The target was the ECF RNA polymerase sigma factor SigL from Mycobacterium tuberculosis.

Target sequence: MARVSGAAAAEAALMRALYDEHAAVLWRYALRLTGDAAQAEDVVQETLLRAWQHPEVIGDTARPARAWLFTVARNMIIDERRSARFRNVVGSTDQSGTPEQSTPDEVNAALDRLLIADALAQLSAEHRAVIQRSYYRGWSTAQIATDLGIAEGTVKSRLHYAVRALRLTLQELGVTR

Starting minibinder sequence: SSPEEDSERLFELLEEIVDALEDGNYLEALVALAEFFEVVIDSPGDVDEFIEIALELGLGLIEQVSDEEIKDLVQFVIDLIKDEQEDKERERNQ

Folding the sequences together gives this model.
Amino acid sequence: MARVSGAAAAEAALMRALYDEHAAVLWRYALRLTGDAAQAEDVVQETLLRAWQHPEVIGDTARPARAWLFTVARNMIIDERRSARFRNVVGSTDQSGTPEQSTPDEVNAALDRLLIADALAQLSAEHRAVIQRSYYRGWSTAQIATDLGIAEGTVKSRLHYAVRALRLTLQELGVTR
Amino acid sequence: SSPEEDSERLFELLEEIVDALEDGNYLEALVALAEFFEVVIDSPGDVDEFIEIALELGLGLIEQVSDEEIKDLVQFVIDLIKDEQEDKERERNQ
């Protein structure tokens, strides 16, 4: 008796909190992928139910794992597309096992470090100066501004353009097409 | 570009980040997160929900990546996103 009443109230409160925090953004994401408002609502509800069943993923206030939520929602949509396609076409090979997540191998990590080092080495002097102070030394934009003798707004814009330069160089080196 | 075009691009980048994370391609995820941030900076529209998602995806990268240099770059981008969130919030309260 006590477990049913107290536990049910706590579970309902948790589900309302998950819904309030995540449902709108998940719904827009699911709607974009499905094009169907009713299907998007179903995806949101099921995604949040799975999150509620896996509280270790949600974390103890620190980290709603929206990346995990988006992955679950996306996989449901993909699986439903496969199921609908099979219902509309000839039968039927269904591999419904949970996909095992691959761990990154150490060769890929070593390559990533080399690409990052190369991209950092290609920065302009202005971009390198702000990256060096912000990224490597942990200085605030105010500290960087004082040290370089420029306005803090200029430090911020240079940091933004330095991130863009790193991204473009990494893409030139073959990261994400 | 229009706010609608910016929103469509931001959703595309979210898909790219999630796909890269699923595949364990963490540098690709970081690159997509960086472009996401650049679109957010340049967007005149309300992008609060996108900023919140980008912060969560950045934290997801940190949780999954063991390489310290990639973690440091992700944290750097996260800090820039947080600064932009504060700027957007200040503008909204005018």
């Amino acid at each position: 008796m006590a477990r049913v009443s107290g536990a049910a109230a706590a579970e309902a409160a948790l589900m309302r909190a998950l819904y309030d925090e995540h449902a709108a953004v998940l719904w827009r994401y699911a709607l974009r992928l499905t094009g169907d408002a009713a299907q998007a609502e179903d995806v949101v509800q099921e995604t949040l139910l799975r999150a509620w069943q896996h509280p270790e993923v949600i974390g103890d206030t620190a980290r709603p794992a929206r990346a995990w939520l988006f992955t679950v929602a996306r996989n449901m949509i993909i699986d439903e597309r496969r199921s609908a396609r099979f219902r509309n076409v000839v039968g039927s090979t269904d591999q419904s096992g949970t996909p095992e997540q691959s761990t990154p191998d150490e060769v890929n990590a070593a390559l990533d470090r080399l690409l990052i080092a190369d991209a950092l080495a290609q920065l302009s002097a202005e971009h390198r100066a702000v990256i060096q102070r912000s990224y490597y030394r942990g200085w605030s934009t105010a500290q960087i501004a004082t040290d370089l003798g420029i306005a803090e707004g200029t430090v911020k814009s240079r940091l933004h353009y330095a991130v863009r330069a790193l991204r473009l160089t990494l893409q030139e080196l073959g990261v994400t097409r | 570009s229009s706010p609608e075009e910016d929103s469509e691009r931001l959703f595309e980048l979210l898909e790219e980040i999630v796909d890269a994370l699923e595949d364990g391609n963490y540098l690709e995820a970081l690159v997509a997160l960086a472009e996401f941030f650049e679109v957010v900076i340049d967007s005149p529209g309300d992008v609060d929900e996108f900023i919140e998602i980008a912060l969560e995806l950045g934290l997801g990268l940190i949780e999954q990546v063991s390489d310290e240099e990639i973690k440091d770059l992700v944290q750097f981008v996260i800090d820039l996103i947080k600064d932009e969130q504060e700027d957007k919030e200040r503008e909204r309260n005018q």

All structures and changes in binding described here were computed, and none was checked by experiment.

## Round 1: D19E/L73F

In the starting binder, D19 formed a salt bridge with target R74, and L73, on helix 4, lay against target I116 and Y135. Carrying D19E/L73F, the binder was predicted to bind worse than the parent sequence, meaning the best design so far, which therefore stayed in place.

E19 preserved the salt bridge. F73 stayed on target Y135 but exchanged I116 for L166. The rigid ring may have fitted this hydrophobic patch less well than leucine, although the two mutations were not separated.

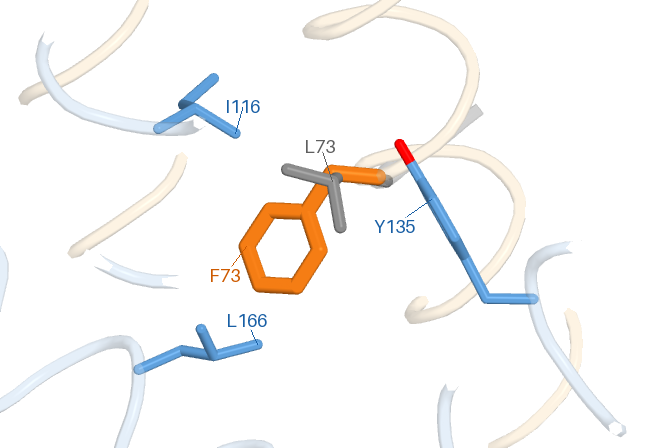
L73F beside target I116, Y135 and L166, with the old side chain in gray, the new one in orange and target residues in blue. Here and below, any dashes link polar atoms that lie close in one sampled model; a bond that most other predictions lack is treated as absent in the text.

## Round 2: A34D

Binder A34, on helix 2, rested against target R167. The computed call on A34D was far worse binding, and the parent sequence was retained.

No reliable pose emerged, so there were no new contacts to interpret. An acid beside an arginine can look attractive, but where a methyl group fits closely, a carboxylate may lack both room and water.

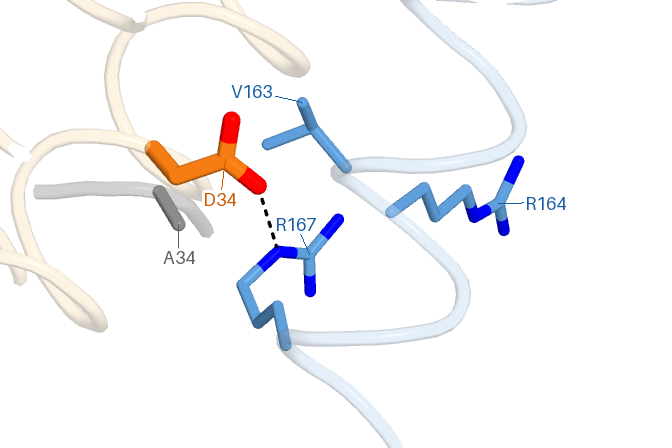
A34D with target V163, R164 and R167.

## Round 3: G24D/F37G/L80A

Binder G24 sat in a loop without a lasting target contact, while F37 on helix 2 touched target H160 and L80 on helix 4 touched target L159. Against the parent sequence, G24D/F37G/L80A lost on predicted binding and was dropped.

Neither D24 nor G37 engaged the target, A80 only grazed target H160 and V163, and the binder shifted. Lost hydrophobic surface and a flexible glycine inside a helix were plausible costs, but no single mutation could be blamed.

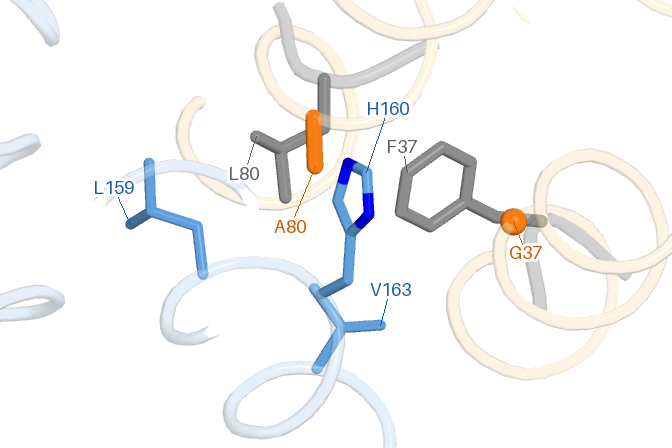
L80A and F37G with target L159, H160 and V163.

## Round 4: Q64L

Binder Q64, on helix 3, had no regular partner on the target. With Q64L, the binder was expected to bind about as well as the parent sequence, which was kept.

L64 just brushed target W68. The pose moved, giving binder E16 a salt bridge to target R177 but separating binder I70 from target I116. Such gains and losses may have cancelled.

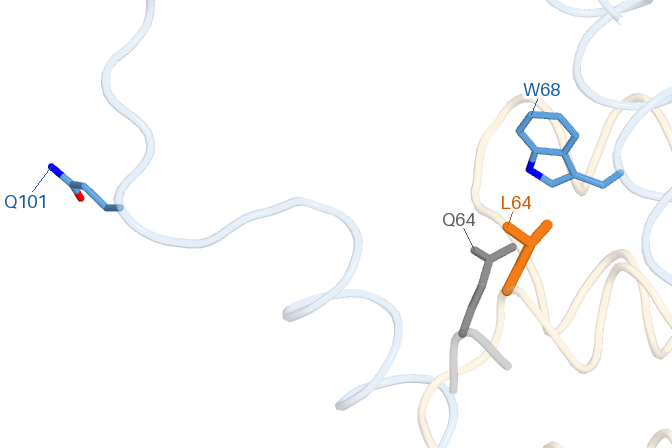
Q64L with target W68 and Q101.

## Round 5: E22G/F37T

Binder E22, on helix 1, paired with target R74, and F37 leaned on target H160. For E22G/F37T, the modelled call was no real difference, and the pair was not carried forward.

In a shifted pose, the backbone of G22 hydrogen-bonded to target S102, and T37 held no steady contact. Neither the R74 salt bridge nor the aromatic ring seemed indispensable, though new contacts elsewhere may have compensated.

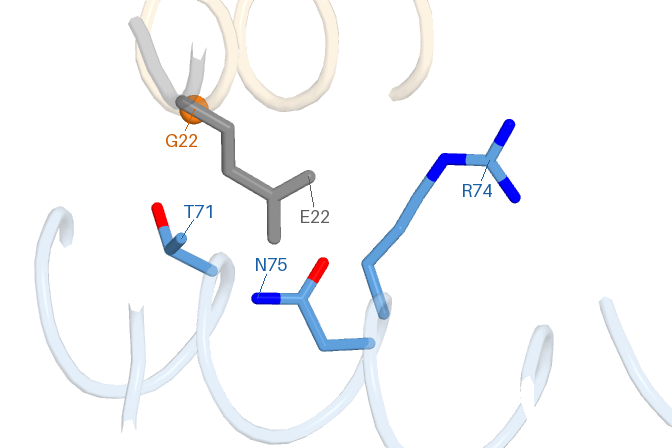
E22G with target T71, R74 and N75.

## Round 6: F11Y/E38Q

Binder F11, on helix 1, lay against target R28, Y29 and R32. E38, on helix 2, made salt bridges with target R164 and R167. Compared with the parent sequence, F11Y/E38Q was predicted to lose on binding and was set aside.

The pose changed, and Y11 came away from the target. Q38 still touched target R164 and hydrogen-bonded to the backbone of H160, but a neutral amide cannot form salt bridges. That lost charge pairing was a likely cause, though it was not tested alone.

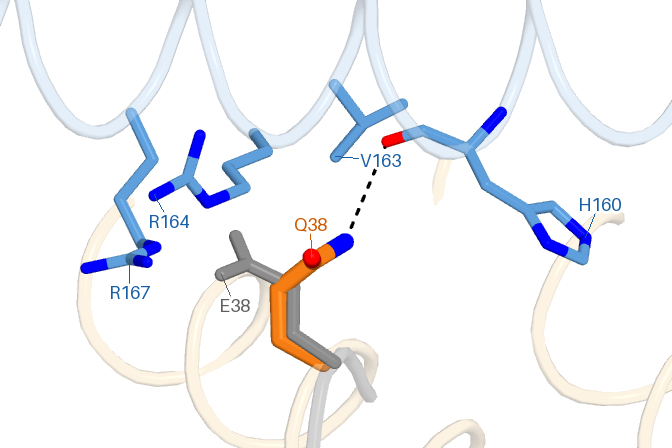
E38Q with target H160, V163, R164 and R167.

## Round 7: V31D/E35Y

Binder V31, on helix 2, nestled among target R167, L170, Q171 and V175, and E35 touched R167 a turn later. Carrying V31D/E35Y, the binder was computed to bind far worse than the parent sequence, which remained.

D31 contacted target R167 and T176 but lost L170, Q171 and V175, while Y35 stayed on R167. The binder shifted, and its L27 also left target L170. Placing a charge in a largely nonpolar site was the likelier problem.

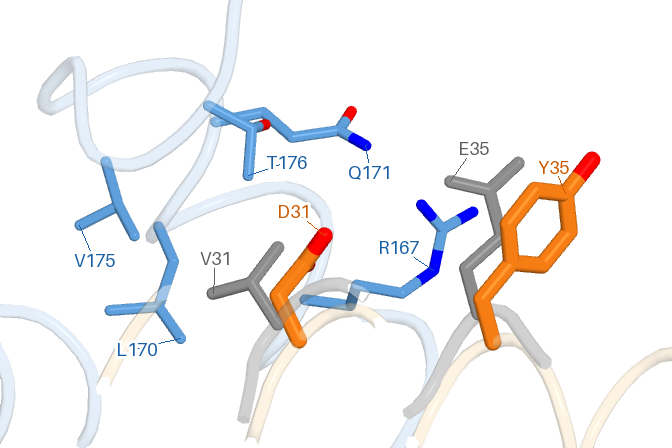
V31D and E35Y with target R167, L170, Q171, V175 and T176.

## Round 8: F11E/D19E/D42E

Binder F11 contacted target R28, Y29 and R32, D19 paired with target R74, and D42 on helix 2 had no stable contact. The predicted call on F11E/D19E/D42E was better binding, and this became the parent sequence.

In the altered pose, neither E11 nor E19 held the target, and E42 only just reached target H160 and R164. These contacts did not explain the gain, but they suggested that the old helix 1 interactions were expendable.

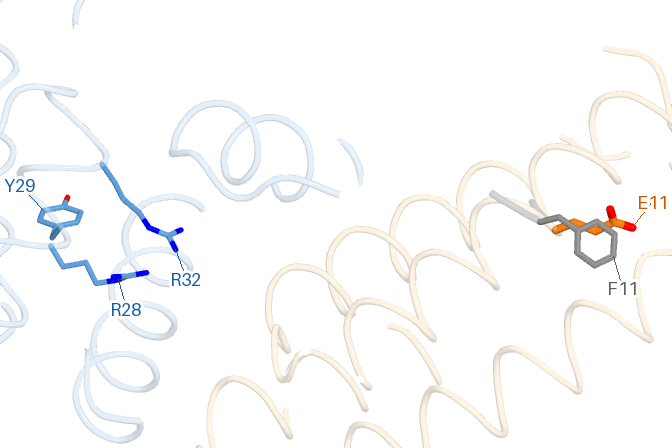
F11E with target R28, Y29 and R32.

## Round 9: R9E/E28D/Q94R

Binder E28, on helix 2, rested on target loop residues V175 and T176. R9 on helix 1 and Q94 at the binder's end had no steady target contacts. Against the new parent sequence, R9E/E28D/Q94R lost on modelled binding and was discarded.

E9 and R94 remained off the interface. D28 merely skimmed target R74, V175 and T176, and binder E35 and E38 lost their packing against target R167. Aspartate may have been too short to cover the loop, although the other charge changes could have contributed.

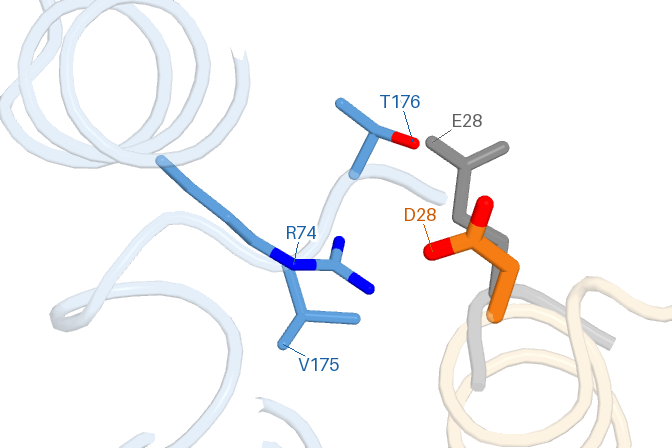
E28D with target R74, V175 and T176.

## Round 10: E28S/L73I

Binder E28 touched target V175 and T176, and L73 spanned target I116 and Y135. With E28S/L73I, predicted binding was probably worse than for the parent sequence, so neither mutation was kept.

S28 hydrogen-bonded to the backbone of target T176 in place of the earlier packing. I73 touched target Y135 and made a backbone hydrogen bond to it, but lost I116, as F73 had. Reduced nonpolar contact at either position could account for a decline.

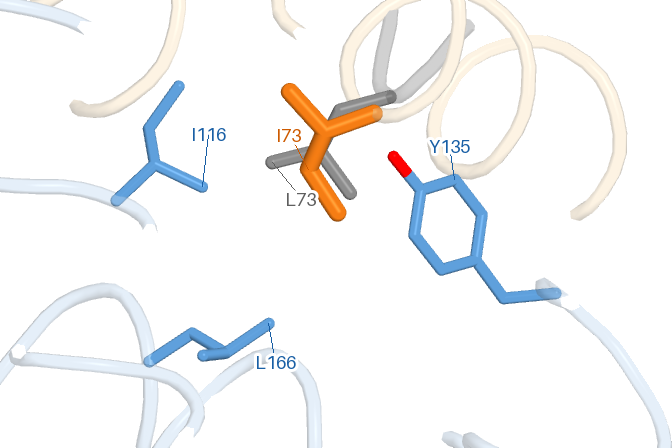
L73I with target I116, Y135 and L166.

## Round 11: D72Q

Binder D72, on helix 4, lay against target Y135. The computed call for D72Q was essentially no difference, and the parent sequence stood.

Q72 touched the same tyrosine, and some packing elsewhere lapsed without an evident cost. This contact apparently did not require a negative charge.

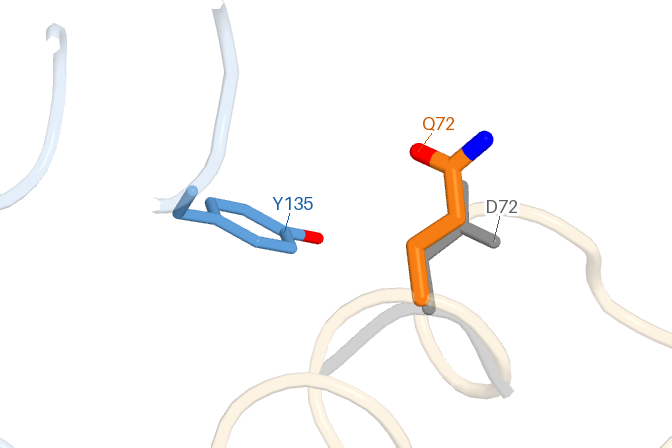
D72Q with target Y135.

## Round 12: E42W/E69Y

Binder E42 lightly touched target H160 and R164. E69, on helix 4, had a salt bridge to target R113 and a backbone hydrogen bond to Y135. Set against the parent sequence, E42W/E69Y was expected to lose on binding and was not adopted.

W42 lay on target Y161 and R164. Y69 kept the hydrogen bond and touched R113 without the salt bridge. Binder L27 and I70 lost target L170 and I116, respectively. Acids may have suited these arginine-bearing surfaces better than bulky rings did.

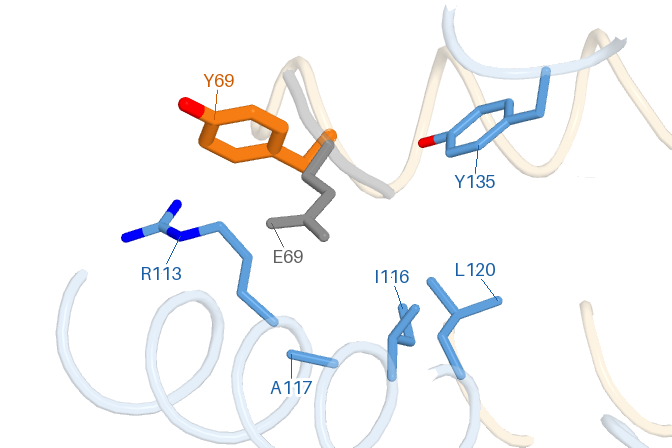
E69Y with target R113, I116, A117, L120 and Y135.

## Round 13: E16W/V31Q/D87E

Binder E16, on helix 1, had no persistent contact, V31 sat among target R167, L170, Q171 and V175, and D87 on helix 4 formed a salt bridge with target K156. Carrying E16W/V31Q/D87E, the binder was predicted to bind far worse, leaving the parent sequence unchanged.

W16 reached target R177, while E87 scarcely met K156. Q31 kept target L170 and Q171, hydrogen-bonding to the latter's backbone, but lost R167 and V175. Binder L27 also lost target L170 and V175. Together with round 7, this suggested that position 31 tolerated polar groups poorly, though both rounds included other mutations.

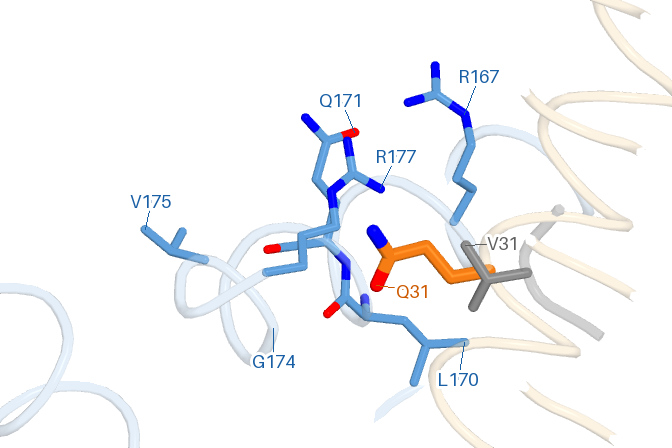
V31Q with target R167, L170, Q171, G174, V175 and R177.

## Round 14: E28L/F76W

Binder E28 lay on target V175 and T176, and F76, on helix 4, lay on target I131, S134 and Y135. For E28L/F76W, the modelled call was better binding, and both mutations entered the parent sequence.

L28 kept the loop contacts and added target R177. W76 kept the phenylalanine's partners, reached target V163 and hydrogen-bonded to S134. Leucine offers a nonpolar surface, and tryptophan combines a larger ring with a hydrogen-bond donor, so either or both could have helped.

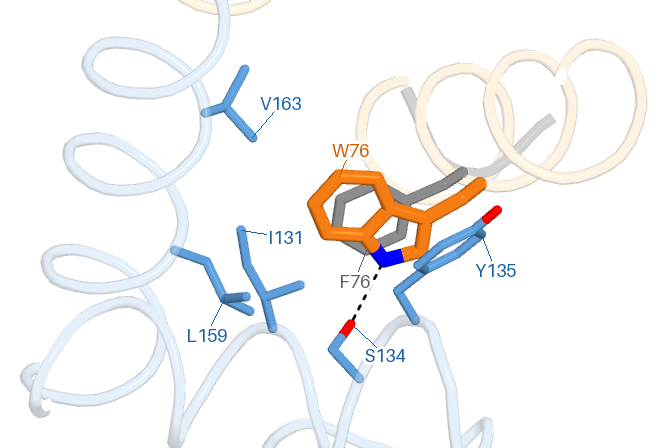
F76W with target I131, S134, Y135, L159 and V163.

## Round 15: I41V

Binder I41, on helix 2, touched target H160. Against the parent sequence, I41V won on predicted binding and was kept.

V41 touched the same histidine, so the local contacts did not explain the gain. Elsewhere, binder E69 stopped packing against target R113, and binder R90 no longer sat close to target K156. The smaller side chain may have allowed an adjustment that eased repulsion between those last two positive charges.

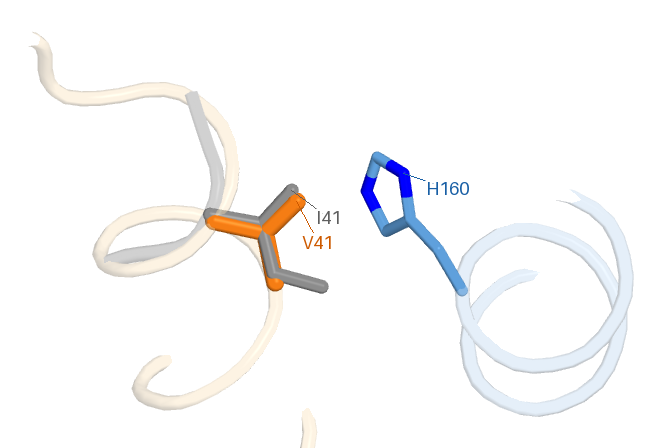
I41V with target H160, the old binder being laid onto the new pose.

## What the predictions favored

The best design carried F11E/D19E/E28L/I41V/D42E/F76W. It was predicted to bind far better than the start, with a confidently modelled interface.

Final sequence: SSPEEDSERLEELLEEIVEALEDGNYLLALVALAEFFEVVVESPGDVDEFIEIALELGLGLIEQVSDEEIKDLVQWVIDLIKDEQEDKERERNQ

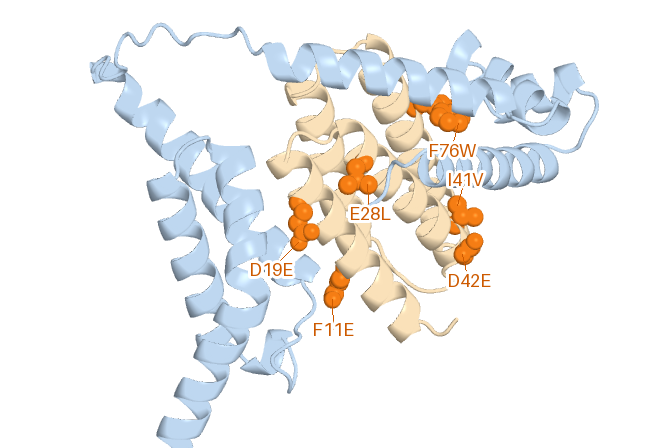
The whole final complex, with the target in pale blue, the binder in pale orange and side chains that differ from the start as orange spheres.

The predictions favored an interface carried mainly by binder helices 2 and 4. On helix 2, nonpolar L27, L28 and V31 together covered target L115, I116, L170 and the loop at V175. On helix 4, I70 and L73 met target I116, while L73 and W76 met Y135. Leucine appeared to suit position 73, and a large aromatic able to hydrogen-bond to target S134 appeared to suit position 76. Valine at position 41, against target H160, was the only improvement isolated by a single mutation.

Around this core, the models favored acids facing basic residues: binder E38, E42, D67, D87 and E16 paired with target R167, R164, R113, K156 and R177, respectively. Binder position 72 accepted a neutral amide, and the original helix 1 contacts seemed dispensable.

The predictions argued most strongly against aspartate in place of the small binder A34 and against designs with a polar or charged residue at position 31. Less certainly, because the mutations came in groups, they disfavored short polar side chains at position 28, a neutral residue at 38, and bulky aromatics in place of the acids at 42 and 69.